Mutational analysis of an antibody Fv designed against an HhH-GPD domain-containing protein

The target was an HhH-GPD domain-containing protein from a viral metagenome, or possibly one domain of it: MTDTIICISKDYINADDLVGLQEYFADLQESEFSSEPSWDYIFQKVYLHACLKKRATTAEWLIETVFPKLGAIQQIALRQIFSYGKHLLNHTNI

The starting Fv was: VH: QVQLQQPGTELVNPGASLKMSCKTSGYTFRGYIMHWVKQTPGQGLEWIGAIRLNRGTTSYSQKFKGKATLTTDTSSSTAYMQLSSLTSEDSAVYYCARYDPTLNTYWGQGTSVTVSS VL: QIVLTQSPSSLAVSVGEKVTLSCKSSQSLLDDDDSSRMLAWYQQKSGRSPKLLLHWISIRNSGVPDRFTGSGSGTDFTLTISSVKAEDLAVYYCQQVSVPRMTFGGGTKLEIK

Computed backbone of the complex, before any changes:
Amino acid sequence: MTDTIICISKDYINADDLVGLQEYFADLQESEFSSEPSWDYIFQKVYLHACLKKRATTAEWLIETVFPKLGAIQQIALRQIFSYGKHLLNHTNI
Amino acid sequence: QVQLQQPGTELVNPGASLKMSCKTSGYTFRGYIMHWVKQTPGQGLEWIGAIRLNRGTTSYSQKFKGKATLTTDTSSSTAYMQLSSLTSEDSAVYYCARYDPTLNTYWGQGTSVTVSS
Amino acid sequence: QIVLTQSPSSLAVSVGEKVTLSCKSSQSLLDDDDSSRMLAWYQQKSGRSPKLLLHWISIRNSGVPDRFTGSGSGTDFTLTISSVKAEDLAVYYCQQVSVPRMTFGGGTKLEIK
Repeated sequence: MTDTIICISKDYINADDLVGLQEYFADLQESEFSSEPSWDYIFQKVYLHACLKKRATTAEWLIETVFPKLGAIQQIALRQIFSYGKHLLNHTNI
Repeated sequence: QVQLQQPGTELVNPGASLKMSCKTSGYTFRGYIMHWVKQTPGQGLEWIGAIRLNRGTTSYSQKFKGKATLTTDTSSSTAYMQLSSLTSEDSAVYYCARYDPTLNTYWGQGTSVTVSS
Repeated sequence: QIVLTQSPSSLAVSVGEKVTLSCKSSQSLLDDDDSSRMLAWYQQKSGRSPKLLLHWISIRNSGVPDRFTGSGSGTDFTLTISSVKAEDLAVYYCQQVSVPRMTFGGGTKLEIK
């Protein structure tokens, strides 16, 4: 479940398809899960991938729209990744 | 329970066009992608293209550009594929298929198209 | 664009034999962060639509017997049937999904002697 959501989200990011990713997340909100996905891990992997692929608008959307929906403890644990994400966005791929 | 309903058989003349349907039941027709797949004996499964159901945005295999046109009618939860300028090479079974957001897969039973000479 | 090449194109085996089917990708299915991408296996019996057997290389879909196993990474993937049953007569396809595109292998026809 968690890995499936990450894989599909990365496909939209690779295609530079923010609107597709937004609709996918809207459909996920209407979905029923047999076990709750790890949304903090999903956010981490998807956000860092958007940064790696230089999808600045998508990365910004994730921070502004998806991140606030996480629990407060998860938000605190994840804030440290934003400096690494900014580094990935601003540098030539290593 | 999600079901994809396709007409079973279409017999058409060479040179004509054919528009076939794929109707979704049991789930709200939203931002899912509907795929179309051609199957001929000996050639297996060929991806034709995909359409995003709520916006009508399409992607096509290069082989099927100009042959296939994908459309939707969201009010009836129906996706359509039109095949143009039919020849005997278009005789095949055509499936619609979709994934839900968690990659559970749903396939229609297929539309068998015969282009008579 | 990814091409999936399956081998053999067909084979015939007896009930109880082990079979291994190959699927090779023209490009690595590892992502930039070494995550595997989706590779699925489908079974199609004559006159039926394809049925999902495995997703994520090795994860069996609900109701799929444990005699079906998948393995591989990068470019080389296999489907193994540890003890073939008569009901396993089918064509087997590997599939890669890169939304919105799908890619299928050419298929392997399994016949039962």

Residues are numbered sequentially along each chain, not by an antibody convention. Every structure, gain, loss and neutral result described here was computed rather than measured.

The site was mostly helical and rich in carboxylates. Target T4, C7, I8, Y12, Y24 and L28 offered surface for packing, while D11, D17, E23, D27 and E30 offered partners for hydrogen bonds and salt bridges. In the starting model, heavy-chain R30, R52 and R55 paired with target E30, D17 and E23, respectively, and CDR-H3 lay against the less polar surface. Light-chain W56 rested on target D3, T4 and C7, light-chain V99 met target D11 and Y12, and CDR-L1 formed salt bridges with target K10, D11 and K53. Each mutant was built on the current lead, initially the starting design, and compared with it.

(1) Heavy-chain R30->S ranked lower and was not kept. This CDR-H1 arginine had lain against target E30 and formed a salt bridge with it. Serine lacks both the charge and the reach, a plausible cause, although the mutant could not be placed reliably on the target.

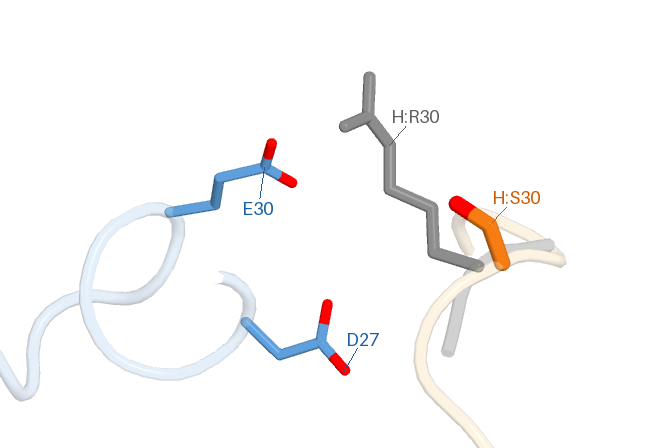
Heavy-chain R30->S near target D27 and E30, with the old side chain gray, the new one orange and target residues blue. Dashes in these pictures mark polar contacts in a single prediction; the text goes by what most predictions agree on, which may be fewer bonds.

(2) Heavy-chain R52->L + R55->L with light-chain D33->T + S98->N was predicted to impair binding. The CDR-H2 arginines had paired with target D17 and E23, and light-chain D33 with target K10, whereas light-chain S98 only grazed target D11. No dependable pose emerged. Removing complementary charges probably contributed, but no single mutation could be blamed.

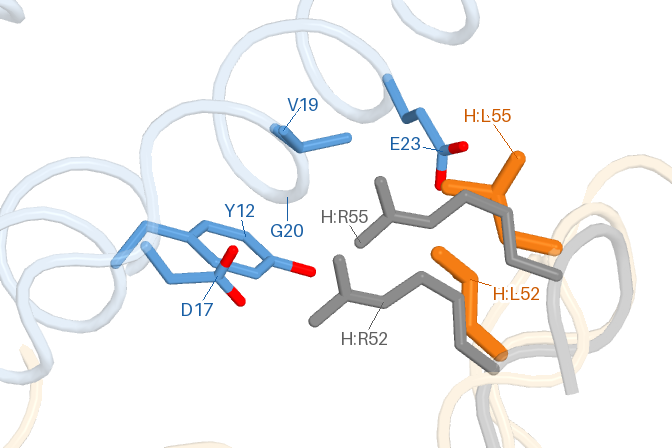
Heavy-chain R52->L + R55->L, overlaid on the earlier pose, with target D17, V19 and E23.

(3) For heavy-chain R30->Y + N54->L + T102->D, predicted binding was reduced. The first two mutations removed the groups that had bonded to target E30 and E23. The third put a carboxylate where CDR-H3 had touched the nonpolar target residues M1 and F33. Any of these could have been costly, and the new contacts remained uncertain.

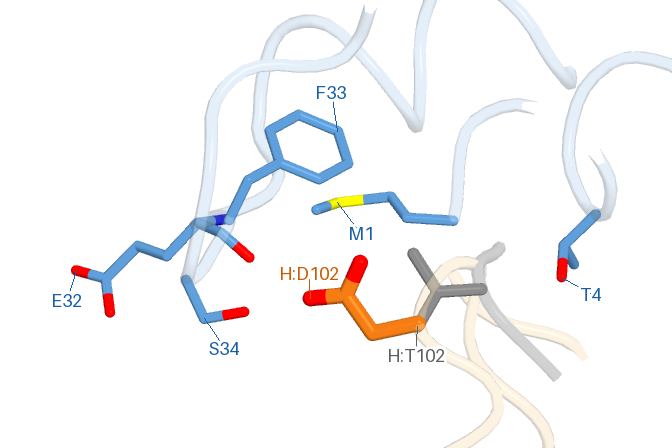
Heavy-chain T102->D with target M1, T4 and F33.

(4) Heavy-chain L103->K was predicted to bind worse. The CDR-H3 leucine had nestled against target T4 and I8. Lysine could not be positioned with confidence, but its charged tip would be expected to suit this largely nonpolar patch poorly.

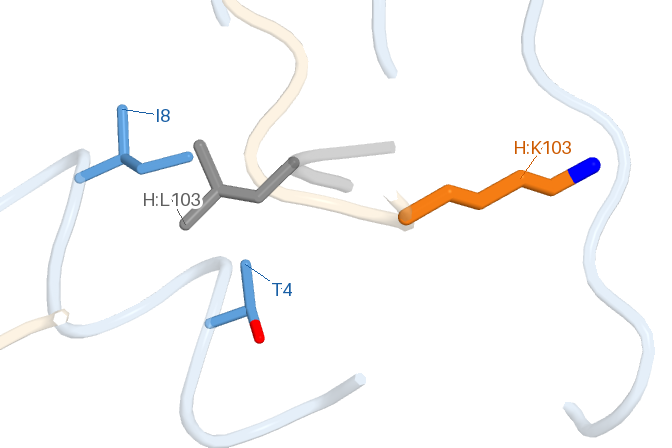
Heavy-chain L103->K, superimposed on the earlier pose, beside target T4 and I8.

(5) Heavy-chain G31->F + N54->Y with light-chain S35->V + R37->H had a negative predicted effect. Heavy-chain G31 had skimmed target E23 and D27, and heavy-chain N54 had hydrogen-bonded to E23. Light-chain S35 and R37 had bonded to target K10 and D11. Crowding by the rings or loss of polar contacts may have been responsible, though the model was too uncertain to tell.

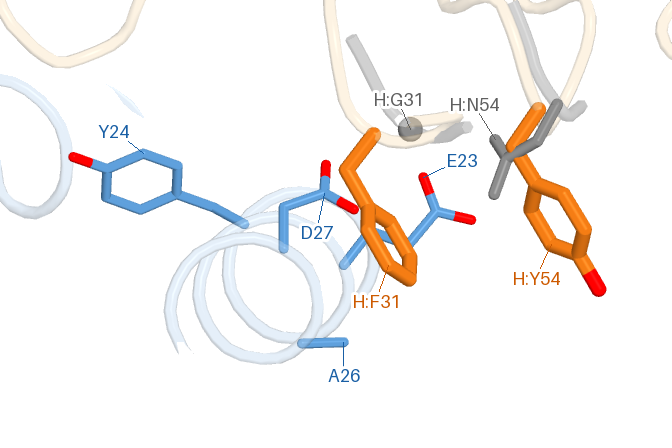
Heavy-chain G31->F + N54->Y, overlaid on the earlier pose, with target E23, Y24 and D27.

(6) Light-chain V97->A ranked lower. This CDR-L3 valine had made only glancing contact with target D11, and the mutant had no well-defined binding mode. The contacts did not explain the result.

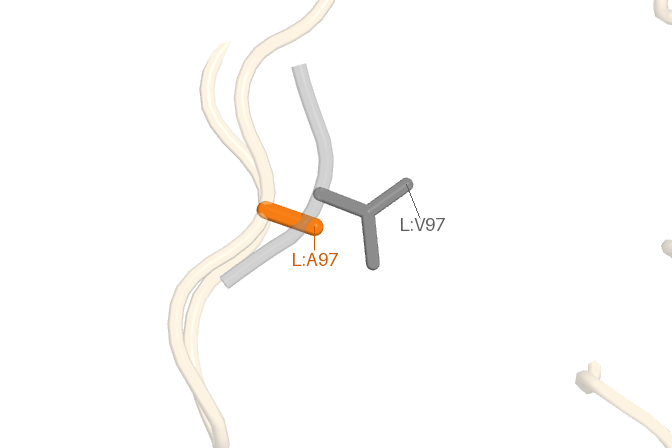
Light-chain V97->A, with no target residue near enough to be drawn.

(7) With heavy-chain L103->Q, predicted binding was reduced, and the starting design remained the current lead. Glutamine is close to leucine in size but polar, and its placement was unresolved. Together with the lysine result, this suggested that target T4 and I8 favored a hydrophobic partner, and that avoiding charge was not enough.

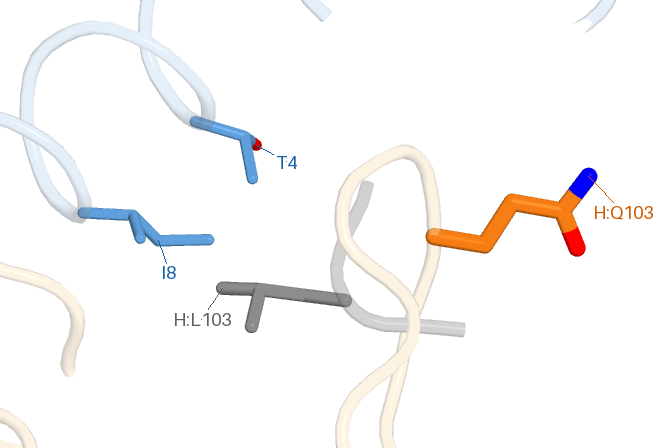
Heavy-chain L103->Q beside target T4 and I8.

(8) Heavy-chain F29->Y + G31->T + P101->L was predicted to improve binding and became the current lead. Heavy-chain L101 retained the proline's backbone hydrogen bond to target Y24 and its packing against Y24, D27 and L28, and also reached F33. Heavy-chain T31 rested on target D27, which glycine had only brushed, while position 29 made no lasting contact before or after. Heavy-chain R52 exchanged its salt bridge with target D17 for contacts with Y12 and E23, and light-chain V99 reached target I8. Fuller packing may explain the gain, but no mutation was isolated.

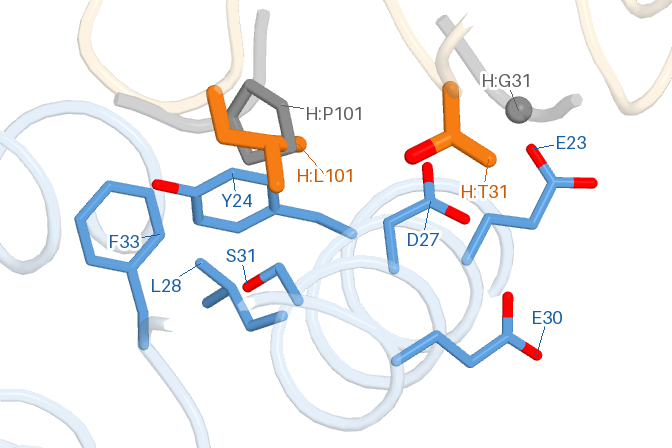
Heavy-chain P101->L + G31->T with target Y24, D27, L28 and F33.

(9) Heavy-chain N54->S left predicted binding essentially unchanged and was not adopted. In the current lead this CDR-H2 asparagine hydrogen-bonded to target D27, whereas serine made no persistent contact. The bond apparently contributed little, as is common when water can replace a polar partner.

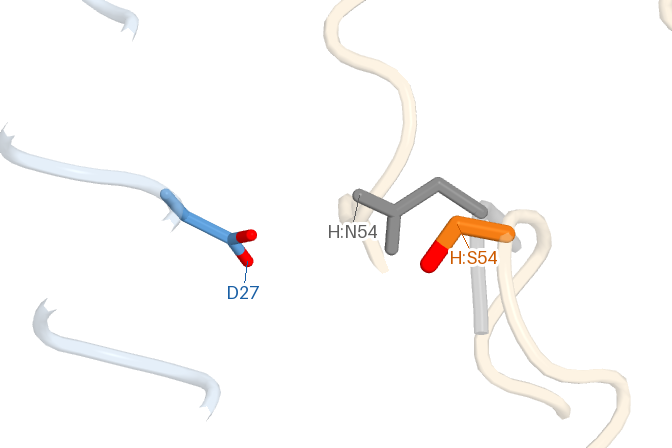
Heavy-chain N54->S near target D27.

(10) Light-chain P100->H ranked far higher and was carried forward. The CDR-L3 proline had not engaged the target consistently, but histidine packed against target Y12 and hydrogen-bonded to D17. An imidazole offers both a flat face and a hydrogen-bond donor, which probably suited this pairing of aromatic and acidic residues. Elsewhere, heavy-chain Y29 and R30 gained contacts with target D27, and R30 with target E23. Heavy-chain R52 lost its bond to target Y12, and heavy-chain L101 drew away from target L28 and F33.

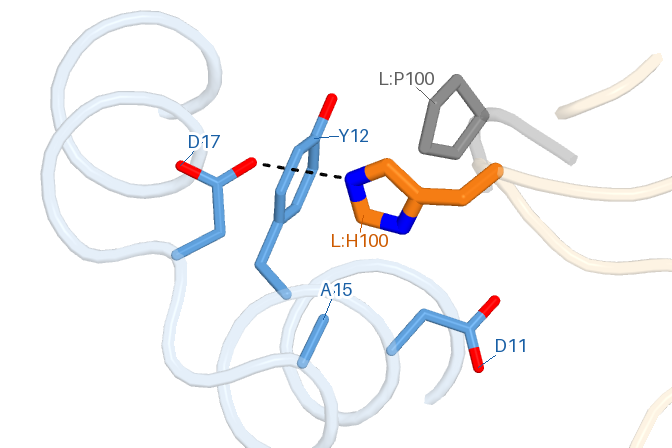
Light-chain P100->H with target D11, Y12, A15 and D17.

(11) For heavy-chain T31->G + Y32->G + L103->Y with light-chain D34->F, the predicted effect was positive, and this mutant became the current lead. Heavy-chain L103 had by then touched only target I8, whereas tyrosine covered T4 and I8 and hydrogen-bonded to D11. The restored heavy-chain G31 kept a backbone bond to target D27 but gave up threonine's other bond there and its packing against E23 and Y24. Heavy-chain position 32 and light-chain position 34 had no stable contact in either form. Heavy-chain L101 regained target L28 and light-chain H100 settled against target D17, while heavy-chain R30 and T102 lost some packing. The tyrosine, a hydrophobic ring with a polar tip, offered a plausible explanation, but was not tested alone.

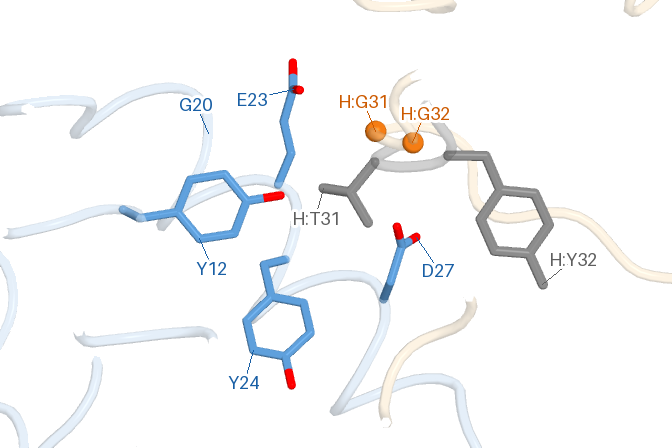
Heavy-chain T31->G + Y32->G with target E23, Y24 and D27.

(12) Heavy-chain R30->F + R52->H + L101->Y + T102->S was predicted to bind far worse. Heavy-chain Y101 kept leucine's contacts and added target M1 and S31, while position 102 stayed marginal. However, heavy-chain positions 30 and 31 lost their backbone bonds to target D27, and positions 52 and 55 lost their salt bridges to target D17 and E23. Broader packing apparently did not compensate for these polar losses.

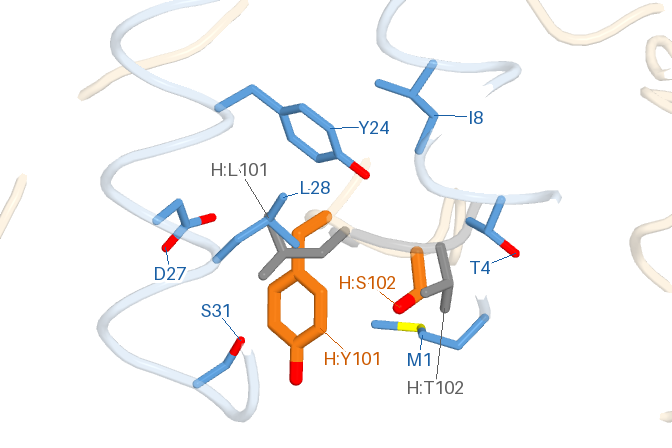
Heavy-chain L101->Y + T102->S with target M1, Y24, D27, L28 and S31.

(13) Heavy-chain N54->S, now made on mutant 11, ranked about level with it and was not retained. This time asparagine had no regular partner and serine hydrogen-bonded to target E23, while heavy-chain R55 ceased to pack against that glutamate. Neither losing nor gaining a bond at this position had made an appreciable difference.

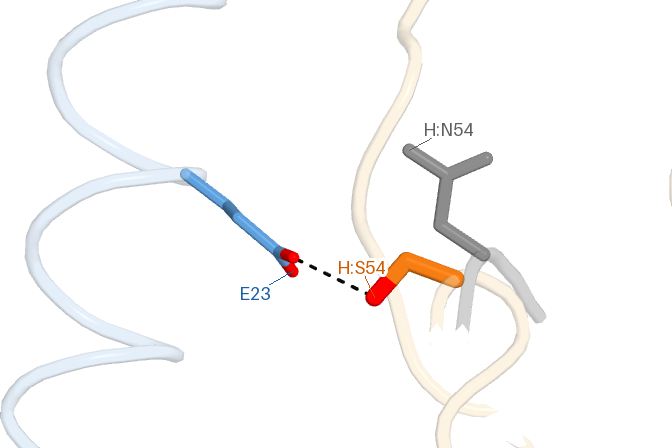
Heavy-chain N54->S near target E23.

(14) The reversion light-chain H100->P was predicted to impair binding, so histidine stayed. Packing against target Y12 and D17 disappeared along with the hydrogen bond to D17, and heavy-chain Y103 lost target T4. New contacts from other loops to target M1, I8 and N14 did not make up the difference, which supported the interpretation of mutant 10.

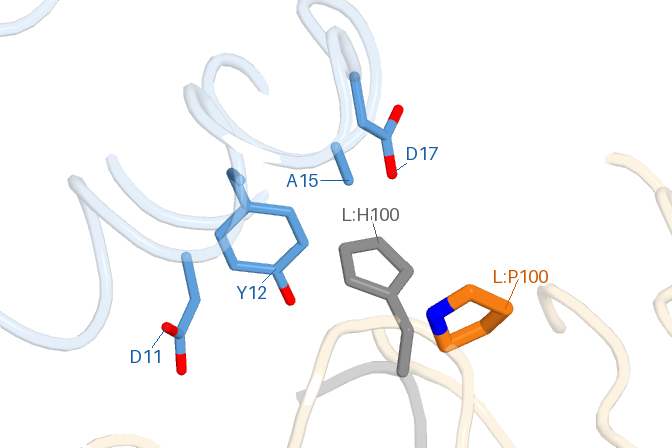
Light-chain H100->P with target D11, Y12, A15 and D17.

(15) Heavy-chain R30->T + L101->I + Y103->G ranked lower. Threonine lacked the backbone bond to target D27. Isoleucine held target Y24 and reached F33 but left D27 and L28, and glycine scarcely met target T4 and I8 and made no bond to D11. These losses presumably outweighed new contacts with target K10, S31 and H49.

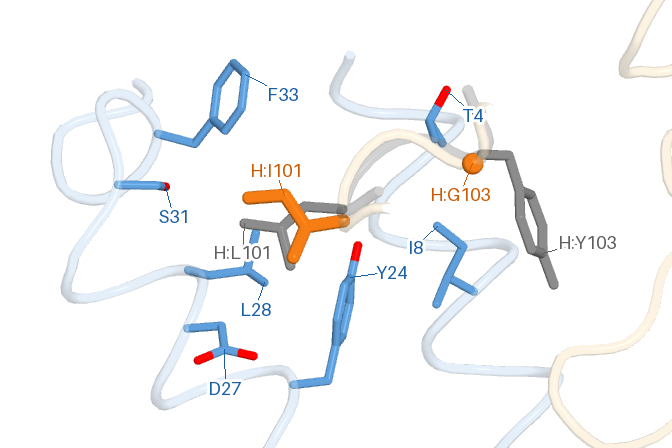
Heavy-chain L101->I + Y103->G with target T4, I8, Y24, L28 and F33.

(16) With heavy-chain Y103->E and light-chain D31->K + D32->N + S36->N, predicted binding was greatly reduced. Glutamate kept contact with target T4 but lost I8 and D11, whose carboxylate may have repelled it. Light-chain positions 31 and 32 lost faint contacts with target K53 and L52, and position 36 remained unengaged. The pose shifted, bringing CDR-H3 onto target M1 and F33 and breaking the backbone bond from heavy-chain R30 to target D27. The individual effects could not be separated.

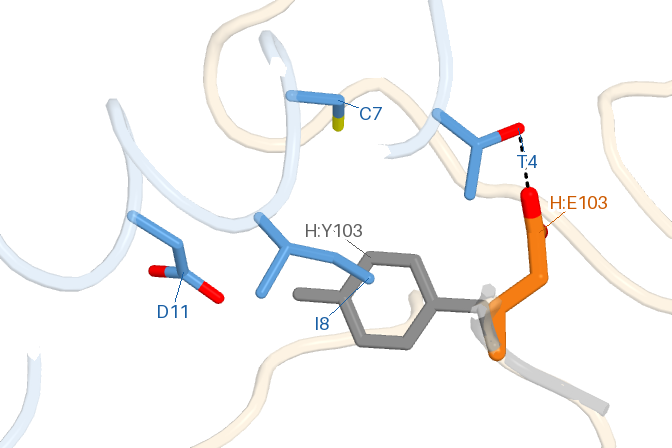
Heavy-chain Y103->E with target T4, C7, I8 and D11.

The best design overall was mutant 11: VH: QVQLQQPGTELVNPGASLKMSCKTSGYTYRGGIMHWVKQTPGQGLEWIGAIRLNRGTTSYSQKFKGKATLTTDTSSSTAYMQLSSLTSEDSAVYYCARYDLTYNTYWGQGTSVTVSS VL: QIVLTQSPSSLAVSVGEKVTLSCKSSQSLLDDDFSSRMLAWYQQKSGRSPKLLLHWISIRNSGVPDRFTGSGSGTDFTLTISSVKAEDLAVYYCQQVSVHRMTFGGGTKLEIK

It carried heavy-chain F29->Y + Y32->G + P101->L + L103->Y and light-chain D34->F + P100->H. It ranked far higher than the starting design, and its interface was predicted with moderate confidence.

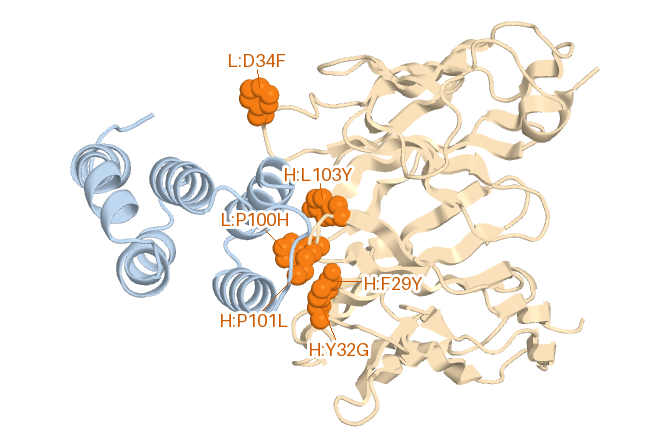
The final complex, with the target pale blue, the binder pale orange and side chains that differ from the start as orange spheres.

The predictions favored a binder that covered the target's nonpolar patches while bonding to the neighboring carboxylates. The best-supported choice was histidine at light-chain position 100, against target Y12 and D17, which was tested alone in both directions. Heavy-chain position 103 appeared to need a bulky, largely hydrophobic side chain over target T4 and I8, with tyrosine also reaching D11. Leucine at heavy-chain position 101 fitted target Y24 and L28, and heavy-chain R52 and R55 complemented target D17 and E23, although this evidence came from combined mutations. CDR-H1 against target D27, light-chain W56 against target T4 and C7, and light-chain V99 against target D11 and Y12 completed the interface. Heavy-chain position 54 accepted either asparagine or serine. The predictions disfavored lysine or glutamine at heavy-chain position 103, and probably glutamate or glycine too. They also argued against replacing the heavy-chain arginines at the interface, shortening light-chain V97 to alanine, or leaving proline at light-chain position 100.